Designing an antibody Fv against a bacterial acyl carrier protein

This site asks a binder to cover a largely helical patch of hydrophobic side chains while accommodating the acidic residues around it. Burying the patch can pay, but burying a carboxylate without a partner is costly. All structures and binding effects here are computed, not measured.

The target is the acyl carrier protein: MNSMHAEIRSFVVTNFLFGDTSRAPGDADSLLATGVVDSTGVLELVEFLEGDLGVPVADHETVPANLDSIDNIARFVDKKRAGVSA

The starting Fv is: VH: EVQLVESGGGLVQPGGSLRLSCAASGFNSDYDVVHWVRQAPGKGLEWVASIDLYLGRTYYADSVKGRFTISADTSKNTAYLQMNSLRAEDTAVYYCARNEGKSLYSLYFAYWGQGTLVTVSS VL: DIQMTQSPSSLSASVGDRVTITCRASQSIRRGFAWYQQKPGKAPKLLIYSASKLQSGVPSRFSGSRSGTDFTLTISSLQPEDFATYYCQQYRSYPFTFGEGTKVEIK

Predicted complex (target, then binder):
């Protein structure tokens, strides 16, 4: 488990689950389908990525392949930091 | 081009019911969200309800919770607004609207129908 | 609920004038903000989304900007077809809310 997954997981639990770790999704679980993140919660997630992780997020990048699980978000961050367009 | 056509408006007495339909040219995007917005005569816009077709979730304005139900039948490319226990203050032109649907950030109301009038009067 | 306070409620301007309409959100909504134009008897039309992005087919004289919770629609050179009512709207969180509208009259 790398620190990026832990950091993203911590944000998800704190921000969307109000600290309730018993409801934490698995790293591959869909954040949208499980109801952890609703469609407007994507804006809060983008704020975290840009503000806390320093990762710019274009509107067209706000898709489930990039954002719909802790694994997807970690992969997206890794690509953006490596300079690979997502 | 996305086209939206509302139908089902009319005159109804207080306490009555109507079902509005919003026929779309297609729900082909991965992240379609359908909205209902109303405008009372001479007044501004009021959001009423939304259905997220990707997740099947529904959302309602407080003024209509418990009385209105939004739904969709994607096989018919149609969304619905069931309106029960209608009140005089529900009198408005009802528009359906849809997002772009190409990303999760695209919840703005990109396409609008021309509206259907609902009049609630004795 | 997020209140959207729009000003002015109406204005008059001449063809060619620069027109500015403002809208203030009661809390942060970042880019979850749009501007709509509505002509009498017609459905609203999207002008600006994500606070500053121009919808396809909208003339480049329209622009949007954000400073914190303050949002501005600018028409750089008012045209006769811009006579309409303009609404701001937040889509950051449910319930979605609109401003009260600004009626633009051309003299």
């Amino acid at each position: 488990m790398n620190s990026m997954h832990a950091e993203i997981r911590s944000f998800v639990v704190t921000n969307f689950l109000f600290g309730d770790t018993s409801r934490a999704p698995g790293d591959a679980d869909s954040l949208l389908a499980t109801g952890v993140v609703d469609s407007t919660g994507v804006l809060e997630l983008v704020e975290f990525l840009e503000g806390d992780l320093g990762v710019p997020v274009a509107d067209h990048e706000t898709v489930p392949a990039n954002l719909d699980s802790i694994d997807n978000i970690a992969r997206f961050v890794d690509k953006k930091r490596a300079g690979v367009s997502a | 081009e996305v086209q939206l056509v509302e139908s089902g408006g009319g005159l109804v007495q207080p306490g009555g019911s109507l079902r509005l339909s919003c026929a779309a040219s297609g729900f082909n995007s991965d992240y379609d969200v359908v909205h209902w917005v109303r405008q009372a005569p001479g007044k501004g816009l009021e959001w009423v309800a939304s259905i997220d077709l990707y997740l099947g979730r529904t959302y309602y304005a407080d003024s209509v919770k418990g009385r209105f139900t939004i739904s969709a039948d994607t096989s018919k490319n149609t969304a619905y607004l069931q309106m029960n226990s209608l009140r005089a203050e529900d009198t408005a032109v009802y528009y359906c609207a849809r997002n772009e649907g190409k990303s999760l950030y695209s919840l703005y109301f990109a396409y609008w129908g021309q509206g259907t009038l609902v009049t609630v009067s004795s | 609920d997020i209140q959207m306070t729009q000003s002015p409620s109406s204005l008059s301007a001449s063809v060619g004038d620069r027109v500015t309409i403002t809208c203030r959100a009661s809390q942060s909504i970042r880019r979850g903000f749009a501007w709509y134009q509505q002509k009498p008897g017609k459905a609203p039309k999207l002008l600006i989304y994500s606070a500053s992005k121009l919808q396809s087919g909208v003339p480049s004289r329209f622009s949007g900007s954000r400073s914190g919770t303050d949002f501005t629609l600018t028409i750089s050179s008012l045209q006769p077809e811009d006579f309409a009512t303009y609404y701001c709207q937040q889509y950051r969180s449910y319930p979605f809310t609109f401003g009260e509208g600004t009626k633009v009259e051309i003299k």

Numbering is sequential along each chain, not an antibody scheme. Residues marked heavy or light are the binder's, and all others are the target's. At the start, heavy CDR-H3 covers Leu32, Val42, Leu43 and Pro64, while light-chain arginines face Glu44, Glu47 and Glu50.

Per the model, light Y91H+Y94L probably lowers affinity relative to the starting design. In CDR-L3, light Tyr91 grazes Thr40 and Leu43, and light Tyr94 rests against Thr40. Both replacements are smaller and may cover this surface less well, but the mutant has no reliable pose to confirm that.

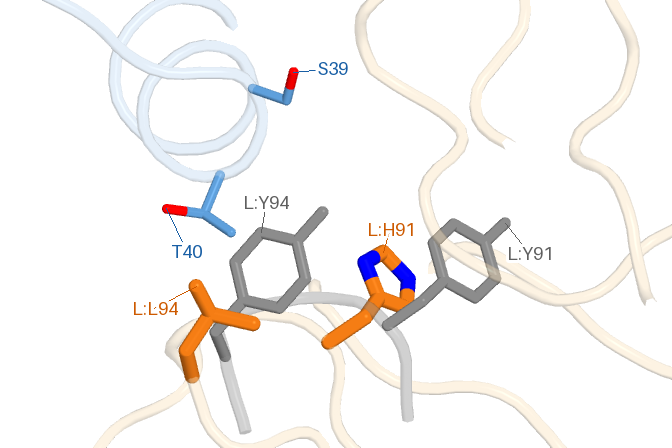
Light Y91H+Y94L is shown near Ser39 and Thr40, with old side chains gray, new ones orange and target residues blue. Each close-up shows one of several predicted models, with close polar atoms joined by dashes; the discussion ignores those that don't recur across predictions.

With heavy L55Y+light Y49W, the binder's hold is predicted to loosen. Heavy Leu55 in CDR-H2 lies against Leu32, and light Tyr49 in the framework just reaches Asp59. Both substitutions add aromatic bulk, but the model cannot place this mutant with confidence, so the cause remains open.

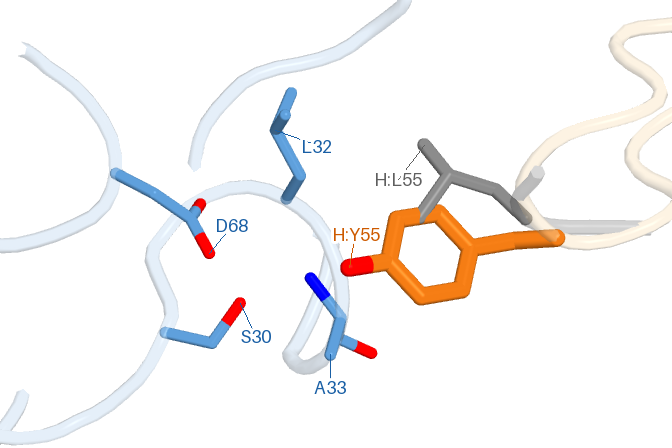
Heavy L55Y is shown with Ser30, Leu32, Ala33 and Asp68.

Predicted binding by the heavy Y105I+light Y91F mutant far surpasses that of the running best, and both substitutions carry forward. Heavy Tyr105 in CDR-H3 contacts Leu43, Val46 and Thr62. Isoleucine exchanges Val46 for Val42 and Asp59, and the backbone hydrogen bond to Thr62 now comes from heavy Leu104. Light Phe91 settles against Leu43, while light Arg30 loses its salt bridge to Glu47. A closer nonpolar fit around Leu43 plausibly explains the gain, though neither substitution is tested alone.

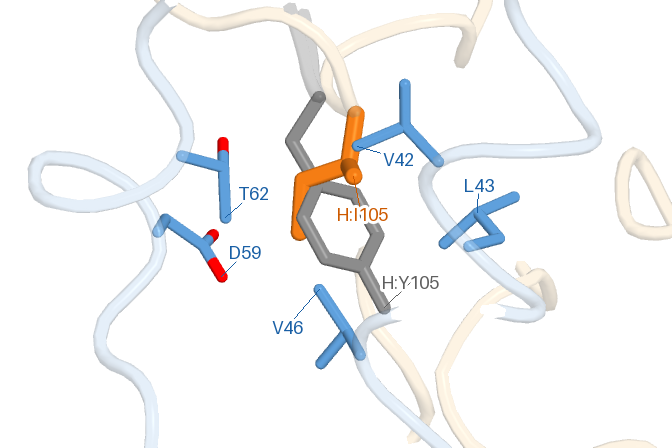
Heavy Y105I is shown with Val42, Leu43, Val46, Asp59 and Thr62.

Light R31F+S50Y probably lowers affinity, according to the model. Light Arg31 in CDR-L1 forms salt bridges with Glu50 and Asp59 and hydrogen-bonds to the Val57 backbone. Phenylalanine offers only nonpolar contact with Leu43 and Val46. Light Tyr50 in CDR-L2 adds a hydrogen bond to Asp59, but light Lys53 loses its salt bridge there. The new contacts seem a poor exchange for charge pairing.

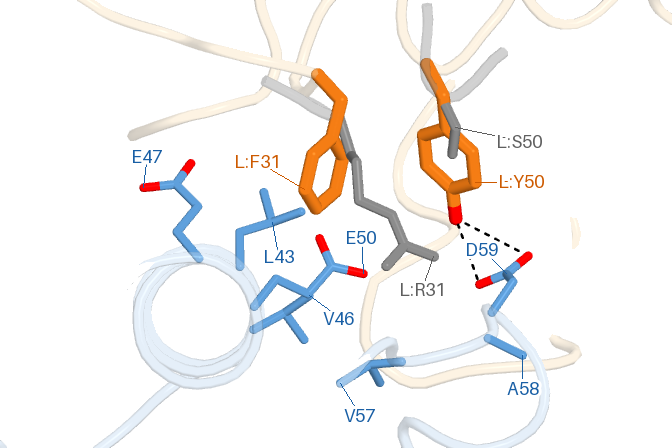
Light R31F+S50Y is shown with Leu43, Val46, Glu47, Glu50, Val57, Ala58 and Asp59.

Given heavy L104F+light F91W, the modelled hold loosens sharply. Heavy Leu104 nestles among Leu32, Val42, Thr62, Val63 and Pro64, and light Phe91 meets Leu43. Larger rings may overfill these spaces, although no dependable pose emerges to show it.

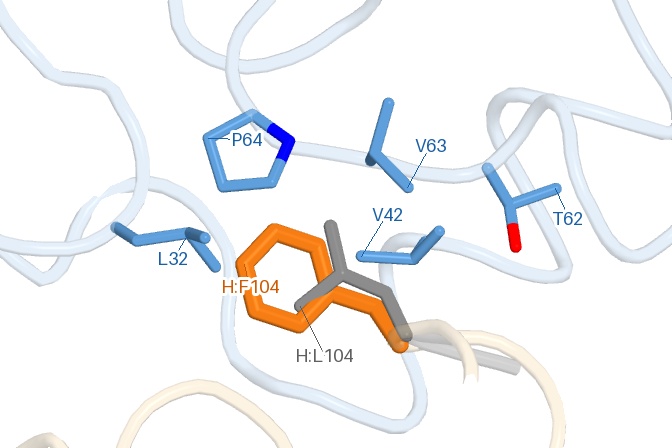
Heavy L104F is shown with Leu32, Val42, Thr62, Val63 and Pro64.

Computed binding by the heavy S103K+L107Y mutant trails far behind the running best. In CDR-H3, heavy Ser103 hydrogen-bonds to Thr62 and the Asp59 backbone. Lysine loses both bonds and touches Asp59 without forming a salt bridge. Heavy Tyr107 keeps the leucine's contact with Thr40 and adds a hydrogen bond to Ser39, but light Arg31 lets go of Val46 and Val57. The lost polar anchors probably outweigh that addition.

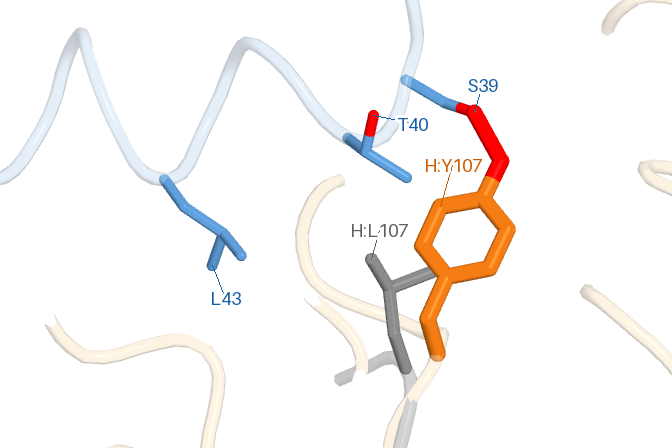
Heavy L107Y is shown with Ser39, Thr40 and Leu43.

Per the model, heavy L55M+light R92N probably lowers affinity greatly. Heavy Met55 keeps the leucine's contact with Leu32 but loses Ser39. In CDR-L3, light Arg92 forms salt bridges with Glu44 and Glu47, whereas the short, neutral asparagine only skims the helix. Losing those bridges without compensation may be the cost.

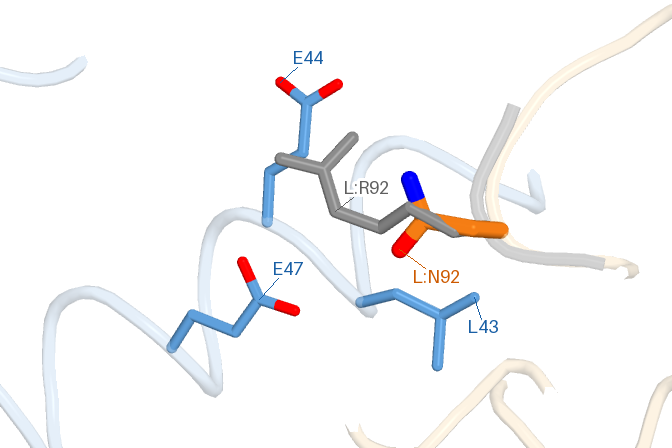
Light R92N is shown with Leu43, Glu44 and Glu47.

With light R31M+Y49R, the hold is expected to loosen markedly. Methionine retains none of light Arg31's interactions, and light Arg49 does no more than the tyrosine to engage Asp59. Light Arg30 picks up Glu50, apparently to little benefit. Positive charge seems to need precise placement here.

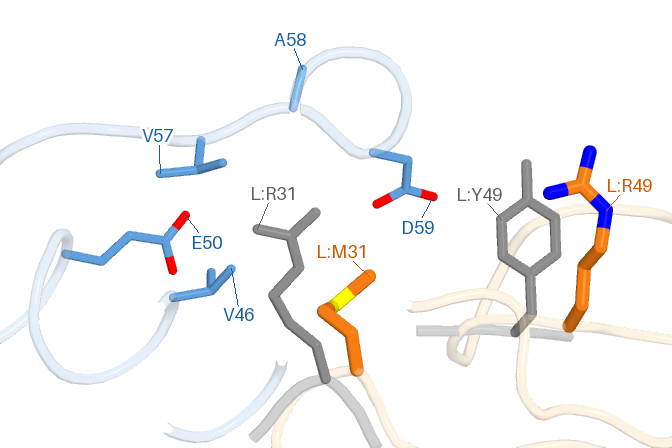
Light R31M+Y49R is shown with Val46, Glu50, Val57, Ala58 and Asp59.

Predicted binding by the heavy I105L+light F91Y mutant falls far short of the running best. Heavy Leu105 keeps Val42, Leu43 and Thr62 but loses Asp59, and takes over the Thr62 hydrogen bond from heavy Leu104. Light Tyr91 slips off Leu43, and light Arg31 leaves Val46. Moving the branch point of the heavy-chain side chain may unsettle its neighbours, though the two effects are not separated.

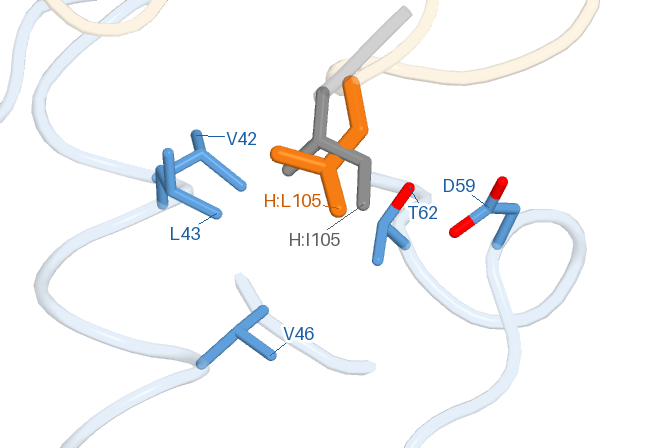
Heavy I105L is shown with Val42, Leu43, Val46, Asp59 and Thr62.

The model suggests that heavy L107I+light F91Y raises affinity, making this the new running best. Heavy Ile107 contacts Ser39 where the leucine met Thr40, and light Tyr91 stays on Leu43. Heavy Tyr59 gains a hydrogen bond to Asp38 and the light Arg30 backbone gains one to Glu47, while bonds to Thr62 and Ser39 are lost elsewhere. Light F91Y appears in both this mutant and the previous one, which suggests that the heavy-chain context decides the result.

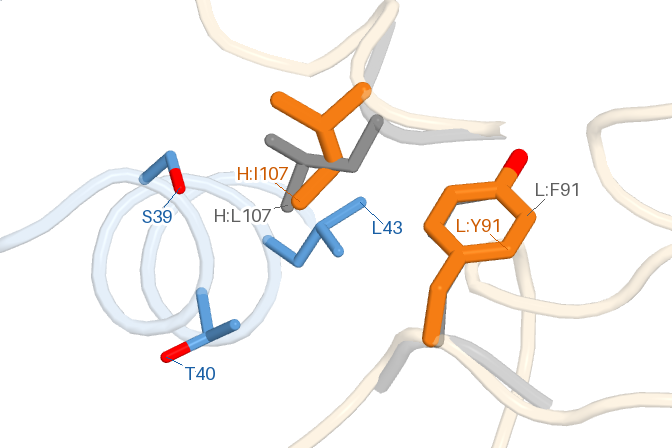
Heavy L107I+light F91Y is shown with Ser39, Thr40 and Leu43.

Provided light R30A+G32P is present, the predicted hold loosens greatly. In CDR-L1, light Ala30 still touches Glu47 but loses the backbone hydrogen bond, and light Pro32 presses on Leu43, which the glycine only brushes. Between them, light Arg31 loses Val46, Val57 and Asp59. Proline's restricted backbone may pull that arginine out of position.

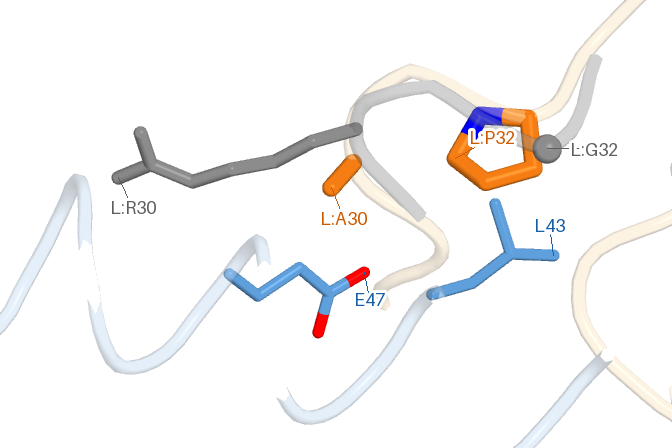
Light R30A+G32P is shown with Leu43 and Glu47.

Modelled binding by the heavy Y54Q+light R92N mutant lags far behind the running best. Heavy Tyr54 in CDR-H2 lies against Pro64, a favorable ring-to-ring arrangement, while glutamine finds no lasting contact. Light Asn92 again gives up both glutamate salt bridges. Either loss could contribute.

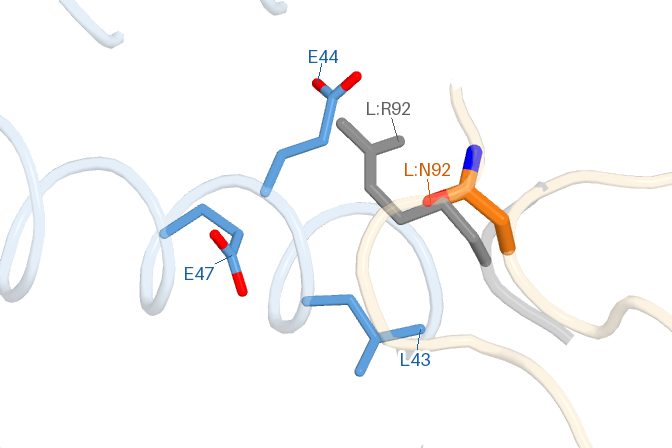
Light R92N is shown with Leu43, Glu44 and Glu47.

Per the model, light R30A+R92T probably boosts affinity, and both substitutions are kept. Light Ala30 contacts Leu43 and Glu47. Light Thr92 makes only glancing contacts and forfeits both salt bridges, but light Arg66 in the framework now pairs with Glu47. Light Ser50 gains a hydrogen bond to Asp59 as light Lys53 loses its bridge there, and the heavy Ile105 backbone bonds to Thr62. Removing two long arginines may make room for light Arg66, a compensation absent from the asparagine mutants. The result also points to proline as the likelier problem in light R30A+G32P.

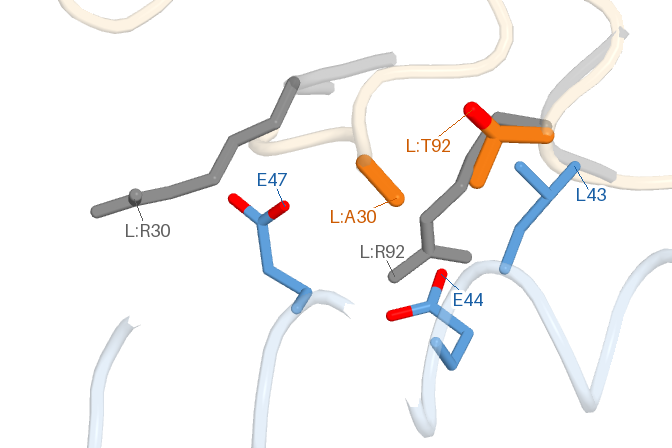
Light R30A+R92T is shown with Leu43, Glu44 and Glu47.

With heavy Y54R+light A30L, the computed hold loosens substantially. Heavy Arg54 still reaches Pro64, and light Leu30 adds Glu44 to the alanine's contacts. However, heavy Leu55 and heavy Tyr59 both lose Asp38, and the heavy Leu104 backbone trades its hydrogen bond to Ser39 for one to Thr62. Disturbance around Asp38 may outweigh the added packing.

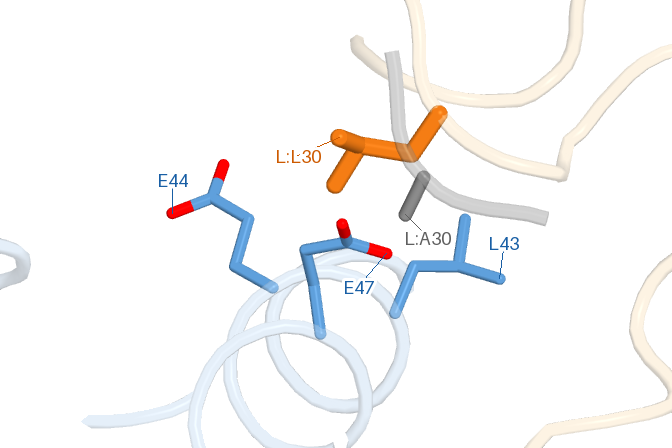
Light A30L is shown with Leu43, Glu44 and Glu47.

Predicted binding by the light R31F+G32V mutant is far weaker than that of the running best. Phenylalanine cannot reproduce light Arg31's bonds to Glu50, Asp59 and Val57, and valine adds bulk where light Gly32 skirts Leu43. The pose is too uncertain to tell which matters more.

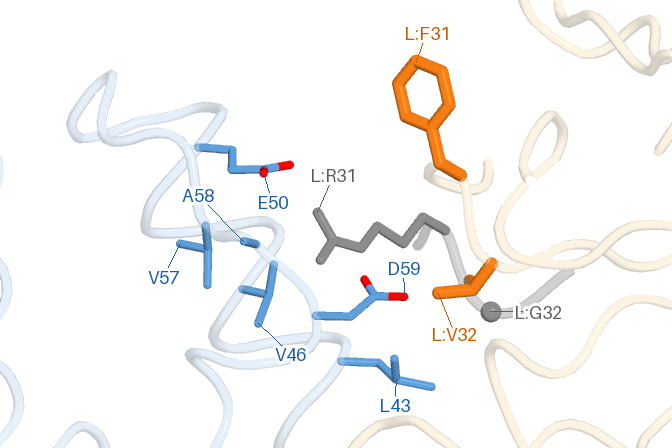
Light R31F+G32V is shown with Leu43, Val46, Glu50, Val57, Ala58 and Asp59.

In the model, heavy Y54F+light A30D probably lowers affinity. Heavy Phe54 preserves the Pro64 contact. Light Asp30 keeps Leu43 and Glu47 and adds a hydrogen bond to the Glu44 backbone, while heavy Ile105 loses its bond to Thr62. Placing a carboxylate beside two glutamates is a plausible penalty, though the missing tyrosine hydroxyl cannot be excluded.

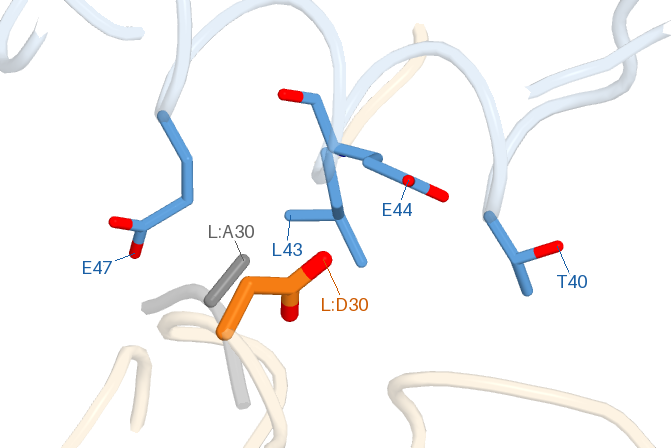
Light A30D is shown with Thr40, Leu43, Glu44 and Glu47.

The best design overall carries heavy Y105I+L107I and light R30A+R92T, with light Tyr91 restored. It has a confidently modelled interface and is predicted to bind far better than the start.

Its sequence is: VH: EVQLVESGGGLVQPGGSLRLSCAASGFNSDYDVVHWVRQAPGKGLEWVASIDLYLGRTYYADSVKGRFTISADTSKNTAYLQMNSLRAEDTAVYYCARNEGKSLISIYFAYWGQGTLVTVSS VL: DIQMTQSPSSLSASVGDRVTITCRASQSIARGFAWYQQKPGKAPKLLIYSASKLQSGVPSRFSGSRSGTDFTLTISSLQPEDFATYYCQQYTSYPFTFGEGTKVEIK

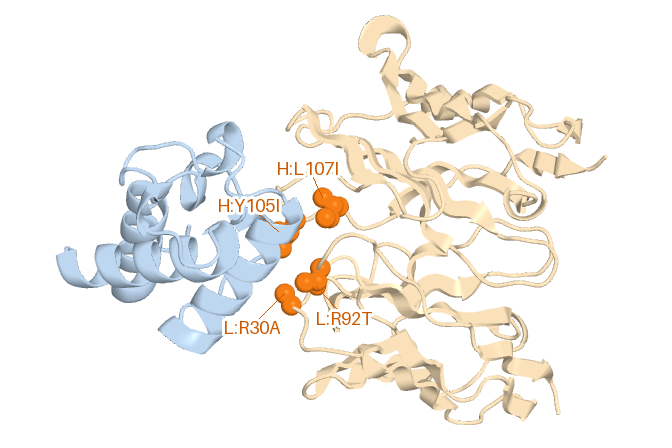
The final complex is shown with the target pale blue, the binder pale orange and the side chains that differ from the start as orange spheres.

The predictions favor a compact aliphatic core: heavy Leu104 among Leu32, Val42 and Pro64, heavy Ile105 against Val42 and Leu43, and heavy Ile107 beside Ser39. Aromatics suit its edges, with heavy Tyr54 on Pro64, tyrosine or phenylalanine at light 91 on Leu43, and light Tyr94 and light Phe96 on Thr40. The polar rim takes hydrogen bonds from heavy Ser103 and heavy Tyr59, and well-placed charge from light Arg31 to Glu50 and Asp59. Small neutral residues at light 30 and 92 are favored together, with light Arg66 pairing with Glu47.

The predictions disfavor larger rings in the core, replacing light Arg31 or light Gly32, bulk or negative charge in place of light Ala30, and leaving Glu47 without a partner. Every mutant carries two substitutions, so these preferences are firmer for the combinations than for any single position.